# Tuning a minibinder against a hemerythrin-like domain

A phenylalanine on one of the target's helices offered a large aromatic surface, set among leucines and valines with polar residues around the edge. The target was a hemerythrin-like domain-containing protein from Gammaproteobacteria, and the binder was a helical protein of 64 residues.

Target sequence: MYTLEELQEQNNEISALCNVLAVLLEHPELRTNAFVCELLKRFREKVWMHLVFEDNPIYSELARHPDQAFSAVAEAFHDSAKEIRKRFAHYVKHACDPAAEQDLGEARAIIALIRERLAYESEQVFPLVRAHQQAGWRRD

Starting binder: MDKEEKEKLFEQMQQLIKVIEKFKDDPDLFKELKKLLKTFAKEYGDEEIFKTFVKFLEEIRKSV

Backbone model:
């Protein structure tokens, strides 16, 4: 289970990987390059571990929050994570396979989805979590 | 890693370097790539090849 600070650090790491991969994946000659493929596998692992949202009590507290702004964010967040995990697993399975054809459009789409998710986290989700934690802190 | 694997990996690093020359005008992106390559060098257990490429990346950055 991750703290808010750990989730923010993961967000920053995944964003950096998105920036690097967005350039590298535009080059067909790099599709089966060992460094690019290892980078992609690490990227998948980091995204997967970041998106294991359902086991993190921070997000379950948002989902149960009486203010609809908090619970609506948690619901949208959960649905987005399922889509990203499904598409990413499918893409990574074939991305470095020499026998498979390159799907640059899917690579771009996956990176865009992950970037949108990370922006949503930093702009909408993390501030709500912090406000919730500060409200609990004040009662003590 | 055996000798053949090291030589193949070196060729693939050279292939990668031709692409990353575009990164030298973006110092934040270049820094991120250098950091990732250092991480991979540790995981492969043969730092000399990756140390050489990290030094090369630093020289390209300085020439900007």
């Amino acid at each position: 289970m991750y703290t808010l600070e750990e989730l923010q650090e993961q967000n920053n790491e995944i964003s950096a990987l998105c920036n690097v991969l967005a350039v590298l994946l535009e080059h067909p000659e790099l599709r089966t390059n060992a460094f690019v493929c290892e980078l992609l596998k690490r990227f998948r692992e980091k995204v997967w571990m970041h998106l294991v949202f359902e086991d993190n009590p921070i997000y379950s507290e948002l989902a149960r929050h009486p203010d609809q702004a908090f619970s609506a964010v948690a619901e949208a967040f959960h649905d987005s994570a399922k889509e990203i995990r499904k598409r990413f697993a499918h893409y990574v399975k074939h991305a470095c396979d020499p026998a498979a054809e390159q799907d640059l459009g899917e690579a771009r789409a996956i990176i865009a989805l992950i970037r949108e998710r990370l922006a949503y986290e930093s702009e909408q989700v993390f501030p709500l979590v912090r406000a919730h934690q500060q409200a609990g802190w004040r009662r003590d | 890693m055996d000798k053949e694997e090291k030589e193949k990996l070196f060729e693939q690093m050279q292939q990668l370097i031709k692409v990353i020359e575009k990164f030298k005008d973006d110092p934040d992106l270049f820094k991120e790539l250098k950091k990732l390559l250092k991480t991979f060098a540790k995981e492969y257990g043969d730092e000399e090849i990756f140390k050489t490429f990290v030094k090369f990346l630093e020289e390209i950055r300085k020439s900007v």

Structures and outcomes alike were predicted by computer, with nothing measured in the lab. At the start, binder helix 1 lay against that phenylalanine, target Phe35, while helix 2 reached target residues including Ala16, Val20 and Arg42. A script made each mutant by changing the best binder so far, called the parent.

## 1. Val19 to Ala, Lys22 to Tyr

Changing Val19 to Ala and Lys22 to Tyr was predicted to weaken binding. On helix 1, Val19 had rested against target His27 and Leu30, while Lys22 only grazed His27. Alanine may have been too small to cover that patch, but the mutant could not be placed reliably on the target.

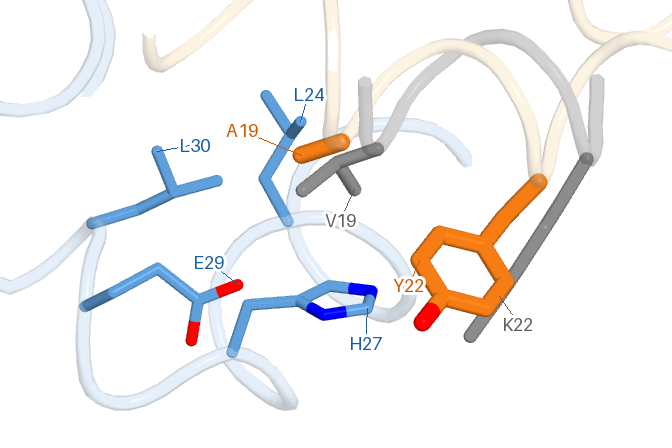
Val19 to Ala and Lys22 to Tyr near target His27 and Leu30, with old side chains gray, new ones orange and target residues blue. These views use one predicted model apiece and draw its polar contacts as dashes; the text goes by what most predictions agree on, which may be fewer bonds.

## 2. Gln12 to Asn, Gln15 to Asn

With Gln12 and Gln15 both changed to Asn, the mutant scored below the parent. These helix 1 glutamines had hydrogen-bonded to target Asn33 and to the backbone of target Ala34 and Glu29, respectively. Asparagine keeps the amide but is one carbon shorter, so it may have lacked the reach; the new contacts were uncertain.

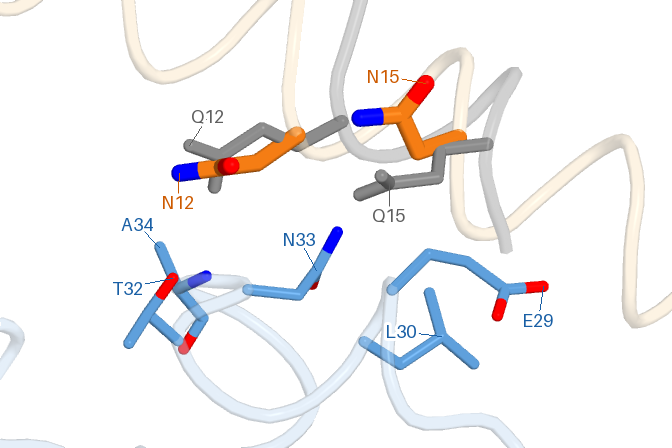
Gln12 to Asn and Gln15 to Asn beside target Glu29, Asn33 and Ala34.

## 3. Gln14 to Glu, Glu32 to Ser

Gln14 to Glu with Glu32 to Ser scored about level with the parent, which was retained. Binder position 14 had no lasting target contact in either form. On helix 2, serine touched target Ala16 as glutamate had and added a hydrogen bond to target Asn19, without any evident net benefit.

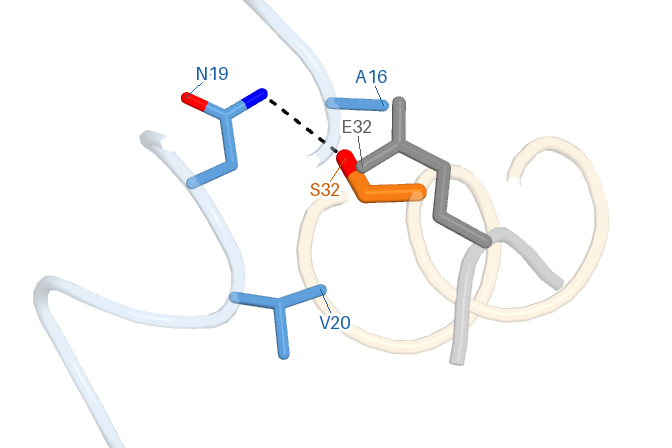
Glu32 to Ser beside target Ala16, Asn19 and Val20.

## 4. Leu16 to Gly, Glu32 to Lys

Leu16 to Gly together with Glu32 to Lys was predicted to destabilize the complex severely. Leu16 had packed against target Leu24 and Phe35, and Glu32 against target Ala16. No dependable arrangement emerged. Glycine removes the side chain and tends to loosen helices, a plausible cause, though the charge reversal may have contributed.

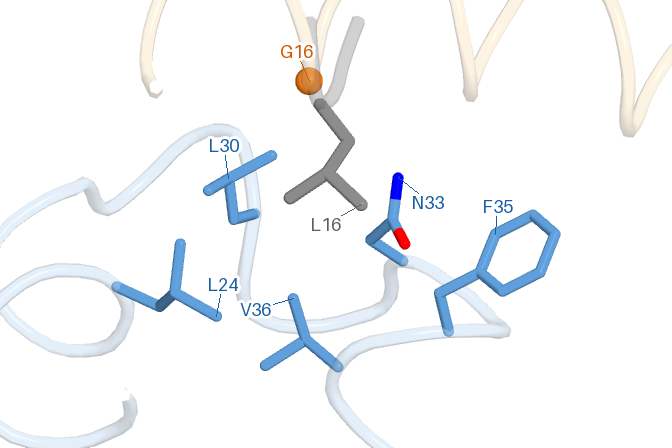
Leu16 to Gly, overlaid on the parent's pose, near target Leu24, Leu30 and Phe35.

## 5. Met13 to Leu, Phe40 to Glu

The mutant carrying Met13 to Leu and Phe40 to Glu was expected, with some doubt, to be a weaker binder. Met13 on helix 1 had touched target Phe35, and Phe40 on helix 2 had lain against target Leu39 and Arg42. With the mutant's placement unresolved, neither change could be singled out.

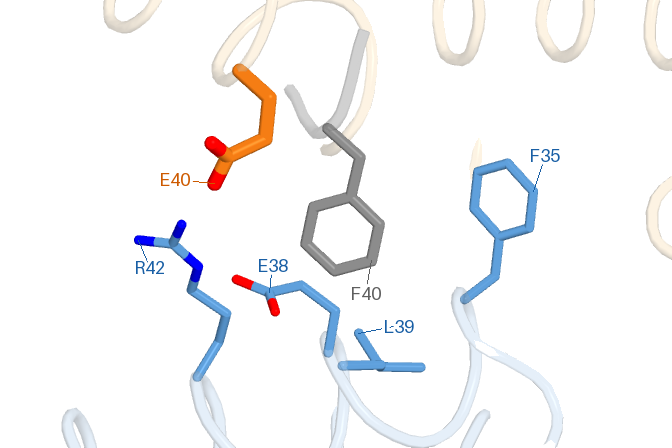
Phe40 to Glu, overlaid on the parent's pose, near target Leu39 and Arg42.

## 6. Leu16 to Glu, Tyr44 to His

Leu16 to Glu with Tyr44 to His scored far below the parent. Tyr44 had made no steady target contact, whereas Leu16 had sat against target Leu24 and Phe35. The mutant gave no trustworthy complex, but a charge would suit that nonpolar patch poorly. Like mutant 4, this suggested a need for hydrophobic bulk at binder position 16.

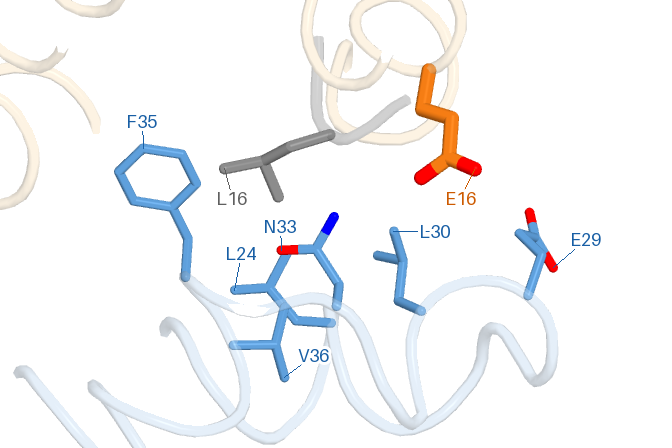
Leu16 to Glu, overlaid on the parent's pose, near target Leu24 and Phe35.

## 7. Val19 to Ser, Leu29 to Gln

Changing Val19 to Ser and Leu29 to Gln was predicted to weaken binding greatly. Val19 had covered target His27 and Leu30, and Leu29 on helix 2 had met target Asn19 and Val20. Polar replacements probably cost both helices hydrophobic packing, although the new geometry remained unclear.

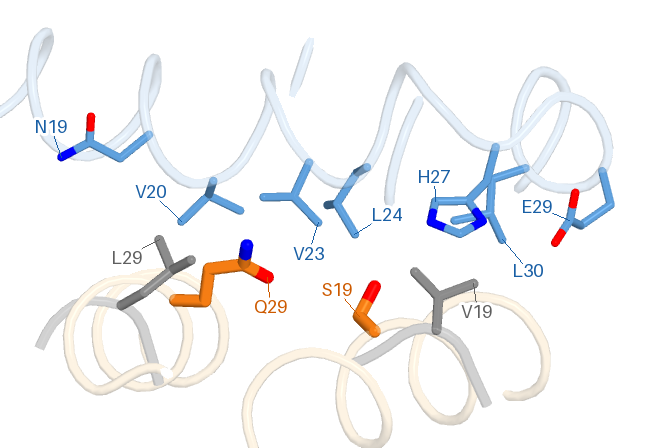
Val19 to Ser and Leu29 to Gln, overlaid on the parent's pose, near target Asn19, Val20, His27 and Leu30.

## 8. Val19 to Ile, Glu32 to Gln, Leu37 to Tyr, Glu43 to Ile

Combining Val19 to Ile, Glu32 to Gln, Leu37 to Tyr and Glu43 to Ile was predicted to destabilize the complex. Val19 had contacted target His27 and Leu30, and Glu32 target Ala16; the other two had no regular target partner. No reliable pose was found, and the contacts did not explain the loss.

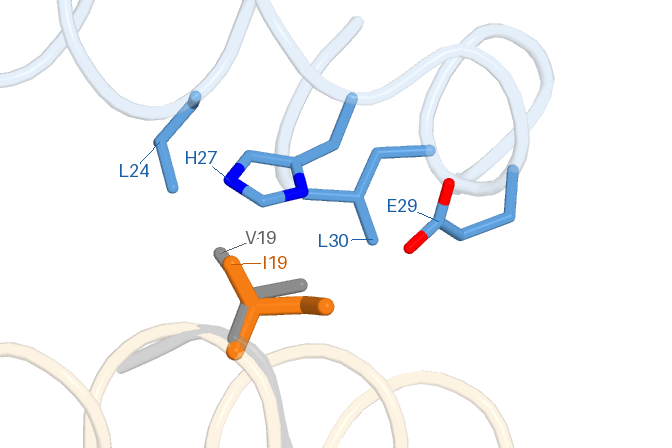
Val19 to Ile near target Leu24, His27 and Leu30.

## 9. Leu9 to Phe, Phe40 to Trp

A weaker binder was expected from Leu9 to Phe with Phe40 to Trp. Leu9 on helix 1 had leaned on target Phe35, and Phe40 on target Leu39 and Arg42. Both replacements were hydrophobic but larger, so crowding was one possibility, which the uncertain structure could not confirm.

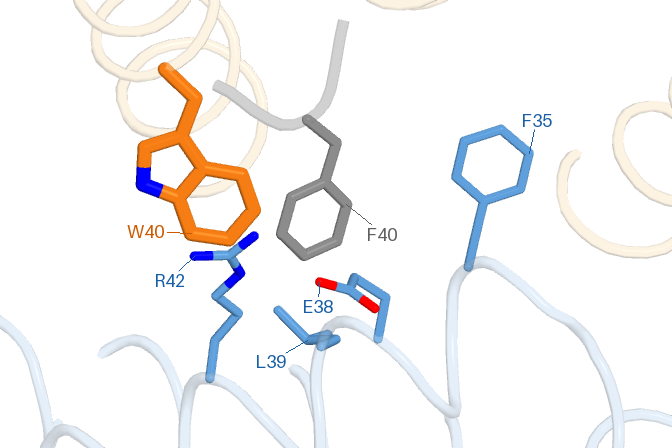
Phe40 to Trp, overlaid on the parent's pose, near target Phe35, Leu39 and Arg42.

## 10. Met13 to Leu, Val19 to Ile

Met13 to Leu with Val19 to Ile was predicted to strengthen binding greatly, and this mutant became the parent. Leu13 stayed on target Phe35. Ile19, one carbon larger than valine, kept target His27 and Leu30 and also reached Leu24, perhaps filling that patch better.

The binder shifted: its Gln12 gained contact with target Phe35 as its Leu16 lost it, and its Lys31 formed a salt bridge with target Glu9. Neither change was tested alone, and each had appeared with other partners in a discarded mutant (5 and 8).

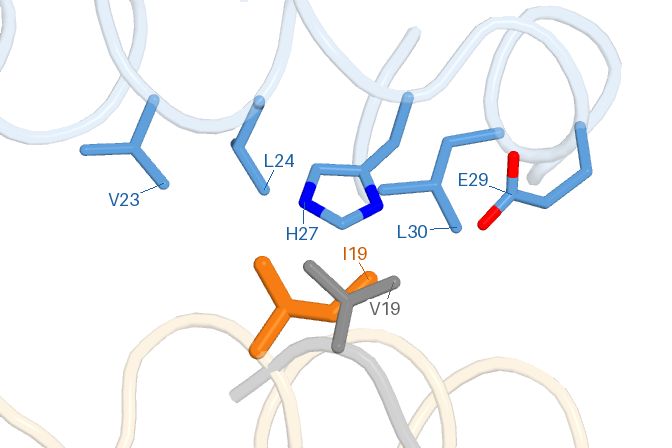
Val19 to Ile among target Val23, Leu24, His27 and Leu30.

## 11. Gln12 to Glu, Glu32 to Ser

Gln12 to Glu with Glu32 to Ser scored below the new parent. Glu12 kept the hydrogen bonds to target Asn33 and Ala34 but lost contact with Phe35. In this parent, Glu32 had formed salt bridges with target Arg42 and Lys46, despite lying near target Glu13. The binder moved, and Ser32 met target Ala16 and Asn19 instead. Those lost bridges might explain the contrast with mutant 3, whose parent lacked them.

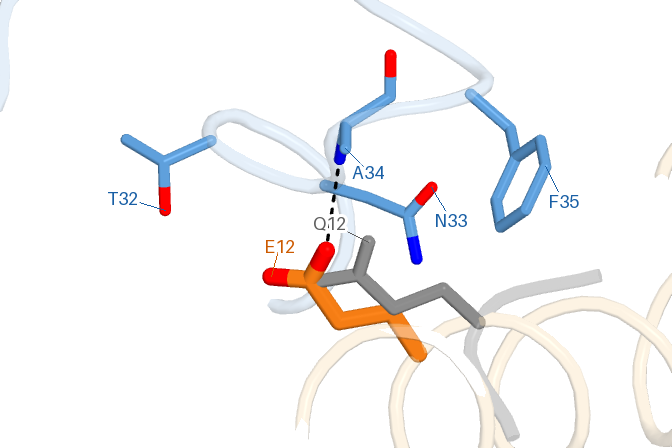
Gln12 to Glu beside target Asn33, Ala34 and Phe35.

## 12. Ile19 to Met, Lys31 to Arg, Glu32 to Tyr, Lys35 to Tyr

Together, Ile19 to Met, Lys31 to Arg, Glu32 to Tyr and Lys35 to Tyr were predicted to destabilize the complex sharply. Ile19 had fitted against target Leu24, His27 and Leu30. Binder Lys31 had paired with target Glu9, binder Glu32 with target Arg42 and Lys46, and binder Lys35 with target Glu13. Uncharged tyrosines cannot replace salt bridges, a possible cause, though no clear pose emerged.

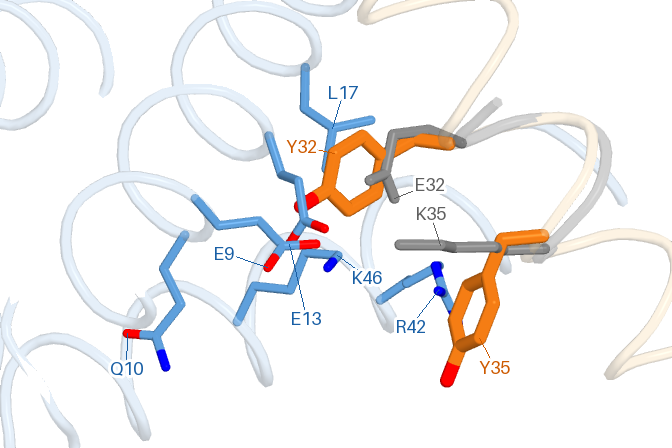
Glu32 to Tyr and Lys35 to Tyr, overlaid on the parent's pose, near target Glu13, Arg42 and Lys46.

## 13. Gln12 to Glu, Asp28 to Glu

With Gln12 to Glu and Asp28 to Glu, the mutant was expected to be a much weaker binder. Gln12 had engaged target Asn33, Ala34 and Phe35, while Asp28 on helix 2 merely brushed target Ala16. The new contacts could not be assigned, but a second loss involving Glu12 hinted that a neutral amide suited this spot better.

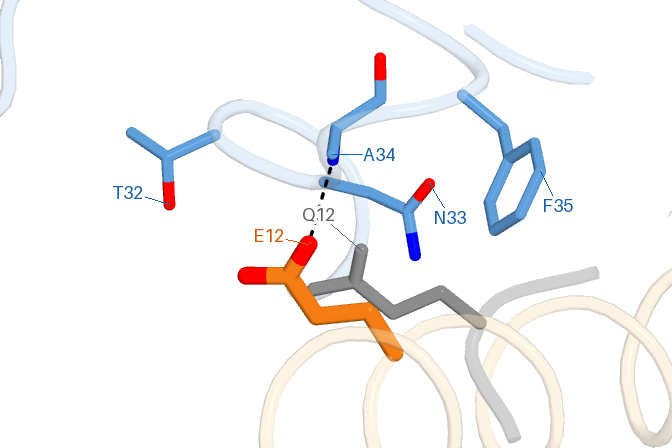
Gln12 to Glu near target Thr32, Asn33, Ala34 and Phe35.

## 14. Gln15 to Met, Phe23 to Met, Leu33 to Ile, Leu36 to Ile

The combination of Gln15 to Met, Phe23 to Met, Leu33 to Ile and Leu36 to Ile scored far below the parent. Met15 still touched target Leu30 but lost the hydrogen bond to Asn33. Met23 kept target Val23 while giving up Asn19 and Val20.

As the binder shifted, Ile33 settled on target Val20, and Ile36 traded target Phe35 and Glu38 for Leu17 and Val20, keeping Leu39. The new packing apparently did not make up for what was lost.

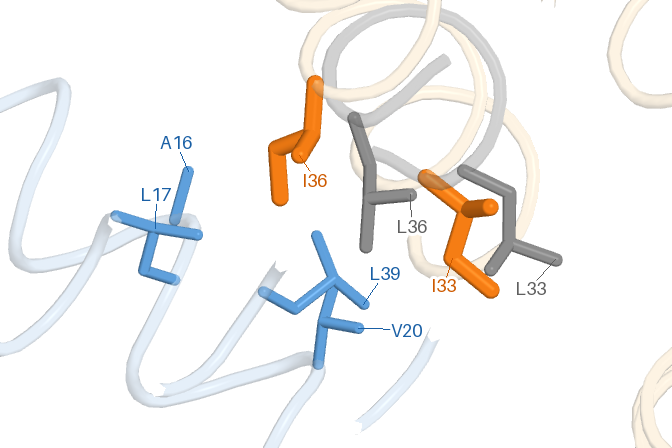
Leu36 to Ile and Leu33 to Ile near target Leu17, Val20 and Leu39, with the parent overlaid on the new pose.

## 15. Asp28 to Glu, Thr39 to Leu

Asp28 to Glu with Thr39 to Leu was predicted to weaken binding greatly. Asp28 had only skimmed target Ala16, but Thr39 on helix 2 had hydrogen-bonded to target Arg42, which a leucine side chain cannot do. That may have mattered, although the pose was unreliable and Glu28, shared with mutant 13, could not be excluded.

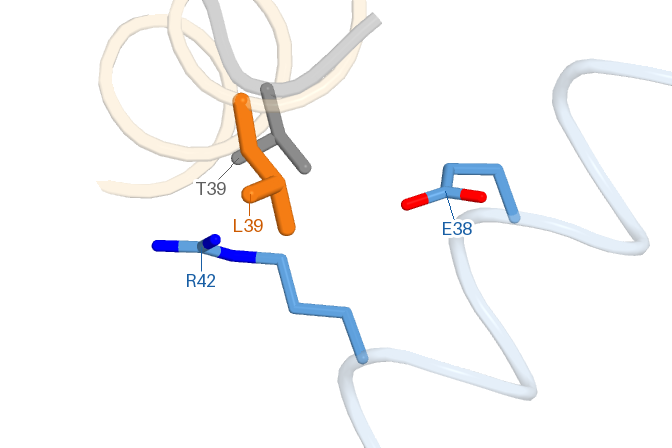
Thr39 to Leu, overlaid on the parent's pose, near target Glu38 and Arg42.

## 16. Gln14 to Glu, Phe23 to Tyr, Leu36 to Val, Phe40 to Glu

Gln14 to Glu, Phe23 to Tyr, Leu36 to Val and Phe40 to Glu were jointly predicted to stabilize the complex, and all were carried forward. In a shifted pose, Tyr23 kept target Val23 and gained a hydrogen bond to target His27, presumably through its hydroxyl. The smaller Val36 sat against target Val20 and Leu39. Glu14, like Gln14, had no steady partner.

Phe40 had lain against target Ala34, Phe35 and Glu38, whereas Glu40 formed a salt bridge with target Arg42 despite the nearby negative charge of Glu38. The same change had been part of a probable loss in mutant 5, so its value may have depended on its neighbours.

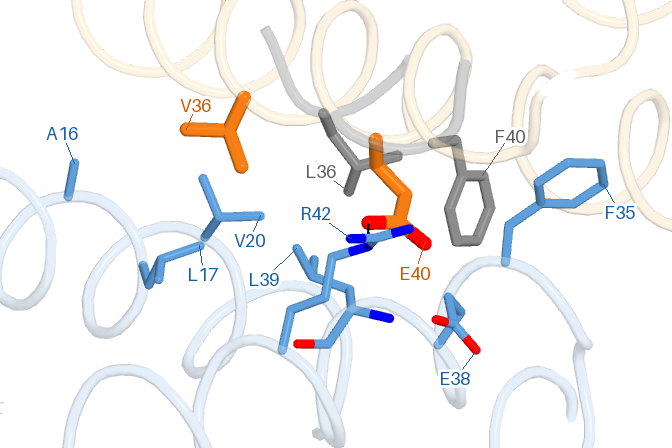
Phe40 to Glu and Leu36 to Val near target Val20, Glu38, Leu39 and Arg42, with the parent overlaid on the new pose.

## 17. Glu32 to Tyr, Glu40 to Arg

Glu32 to Tyr with Glu40 to Arg was expected to give a weaker binder. Tyr32 kept target Ala16 but lost the hydrogen bond that Glu32 made to target Asn19 in this parent. Arg40 lost the salt bridge to target Arg42 and hardly reached the surface, plausibly because the two positive charges repelled each other.

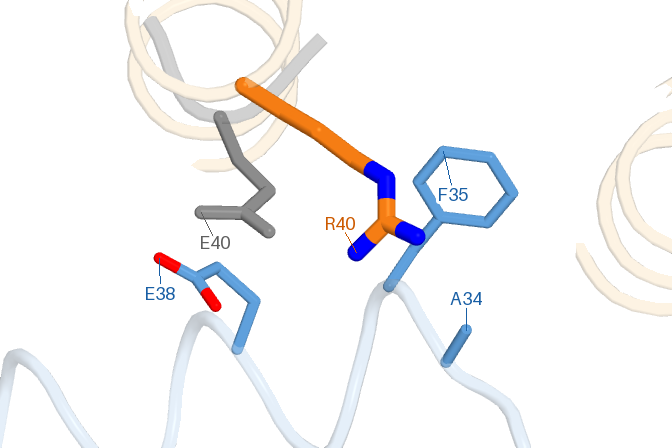
Glu40 to Arg near target Ala34, Phe35 and Glu38, with the parent overlaid on the new pose.

## 18. Asp28 to Glu, Glu32 to Asn

Asp28 to Glu with Glu32 to Asn scored above the parent, and both were kept. Asn32 preserved the contact with target Ala16 and the hydrogen bond to target Asn19, which the longer Glu28 just reached. Elsewhere, binder Leu29 regained target Val20, and binder Gln12 moved a hydrogen bond from the backbone of target Ala34 to that of Phe35. These small differences did not clearly explain the gain.

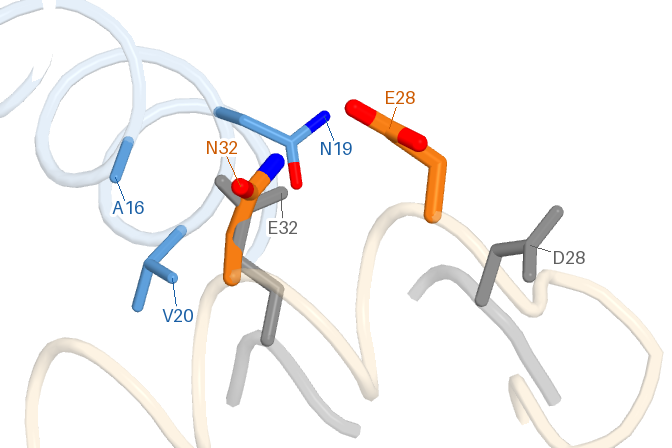
Glu32 to Asn and Asp28 to Glu beside target Ala16, Asn19 and Val20.

## The resulting design

Mutant 18 was the best design overall, scoring far above the start with a confidently predicted interface. It carried Leu13 and Ile19 from mutant 10; Glu14, Tyr23, Val36 and Glu40 from mutant 16; and its own Glu28 and Asn32.

Final binder: MDKEEKEKLFEQLEQLIKIIEKYKDDPELFKNLKKVLKTEAKEYGDEEIFKTFVKFLEEIRKSV

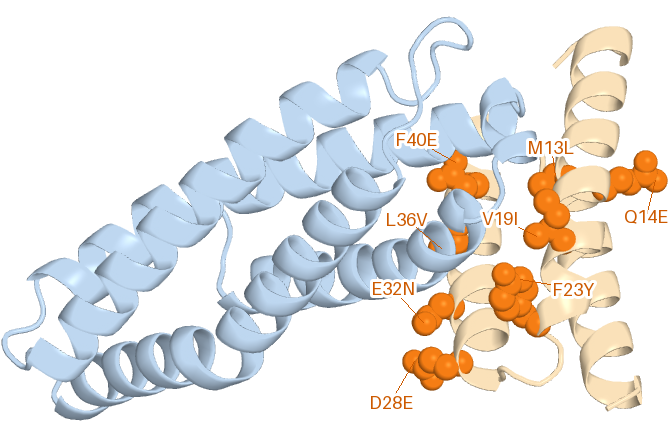
The final complex, with the target pale blue, the binder pale orange and side chains that differ from the start as orange spheres.

## What this target wants from a binder

Because changes always came in groups, preferences at single positions remained inferences. The predictions favored hydrophobic cover for target Phe35, supplied by binder Leu9, Leu13 and Leu16 and joined in the final model by Leu37, Tyr44 and Phe50. They also favored isoleucine at binder position 19, against target His27 and Leu30, and an aromatic ring at 23, where tyrosine could hydrogen-bond to target His27. Aliphatic side chains at binder positions 29, 33 and 36 covered target Leu17, Val20, Val23 and Leu39.

Around that core, the favored residues were polar: glutamines at binder positions 12 and 15 for target Asn33 and the nearby backbone, asparagine at 32 for target Asn19, and glutamates at 40 and 43 for target Arg42.

The predictions argued against glycine or a charge at binder position 16, small residues at 19, a polar one at 29, shorter amides at 12 and 15, and an acid at 12. They likewise disfavored mutants with extra bulk at 9 and 40, tyrosine at 32, or a positive charge at 40.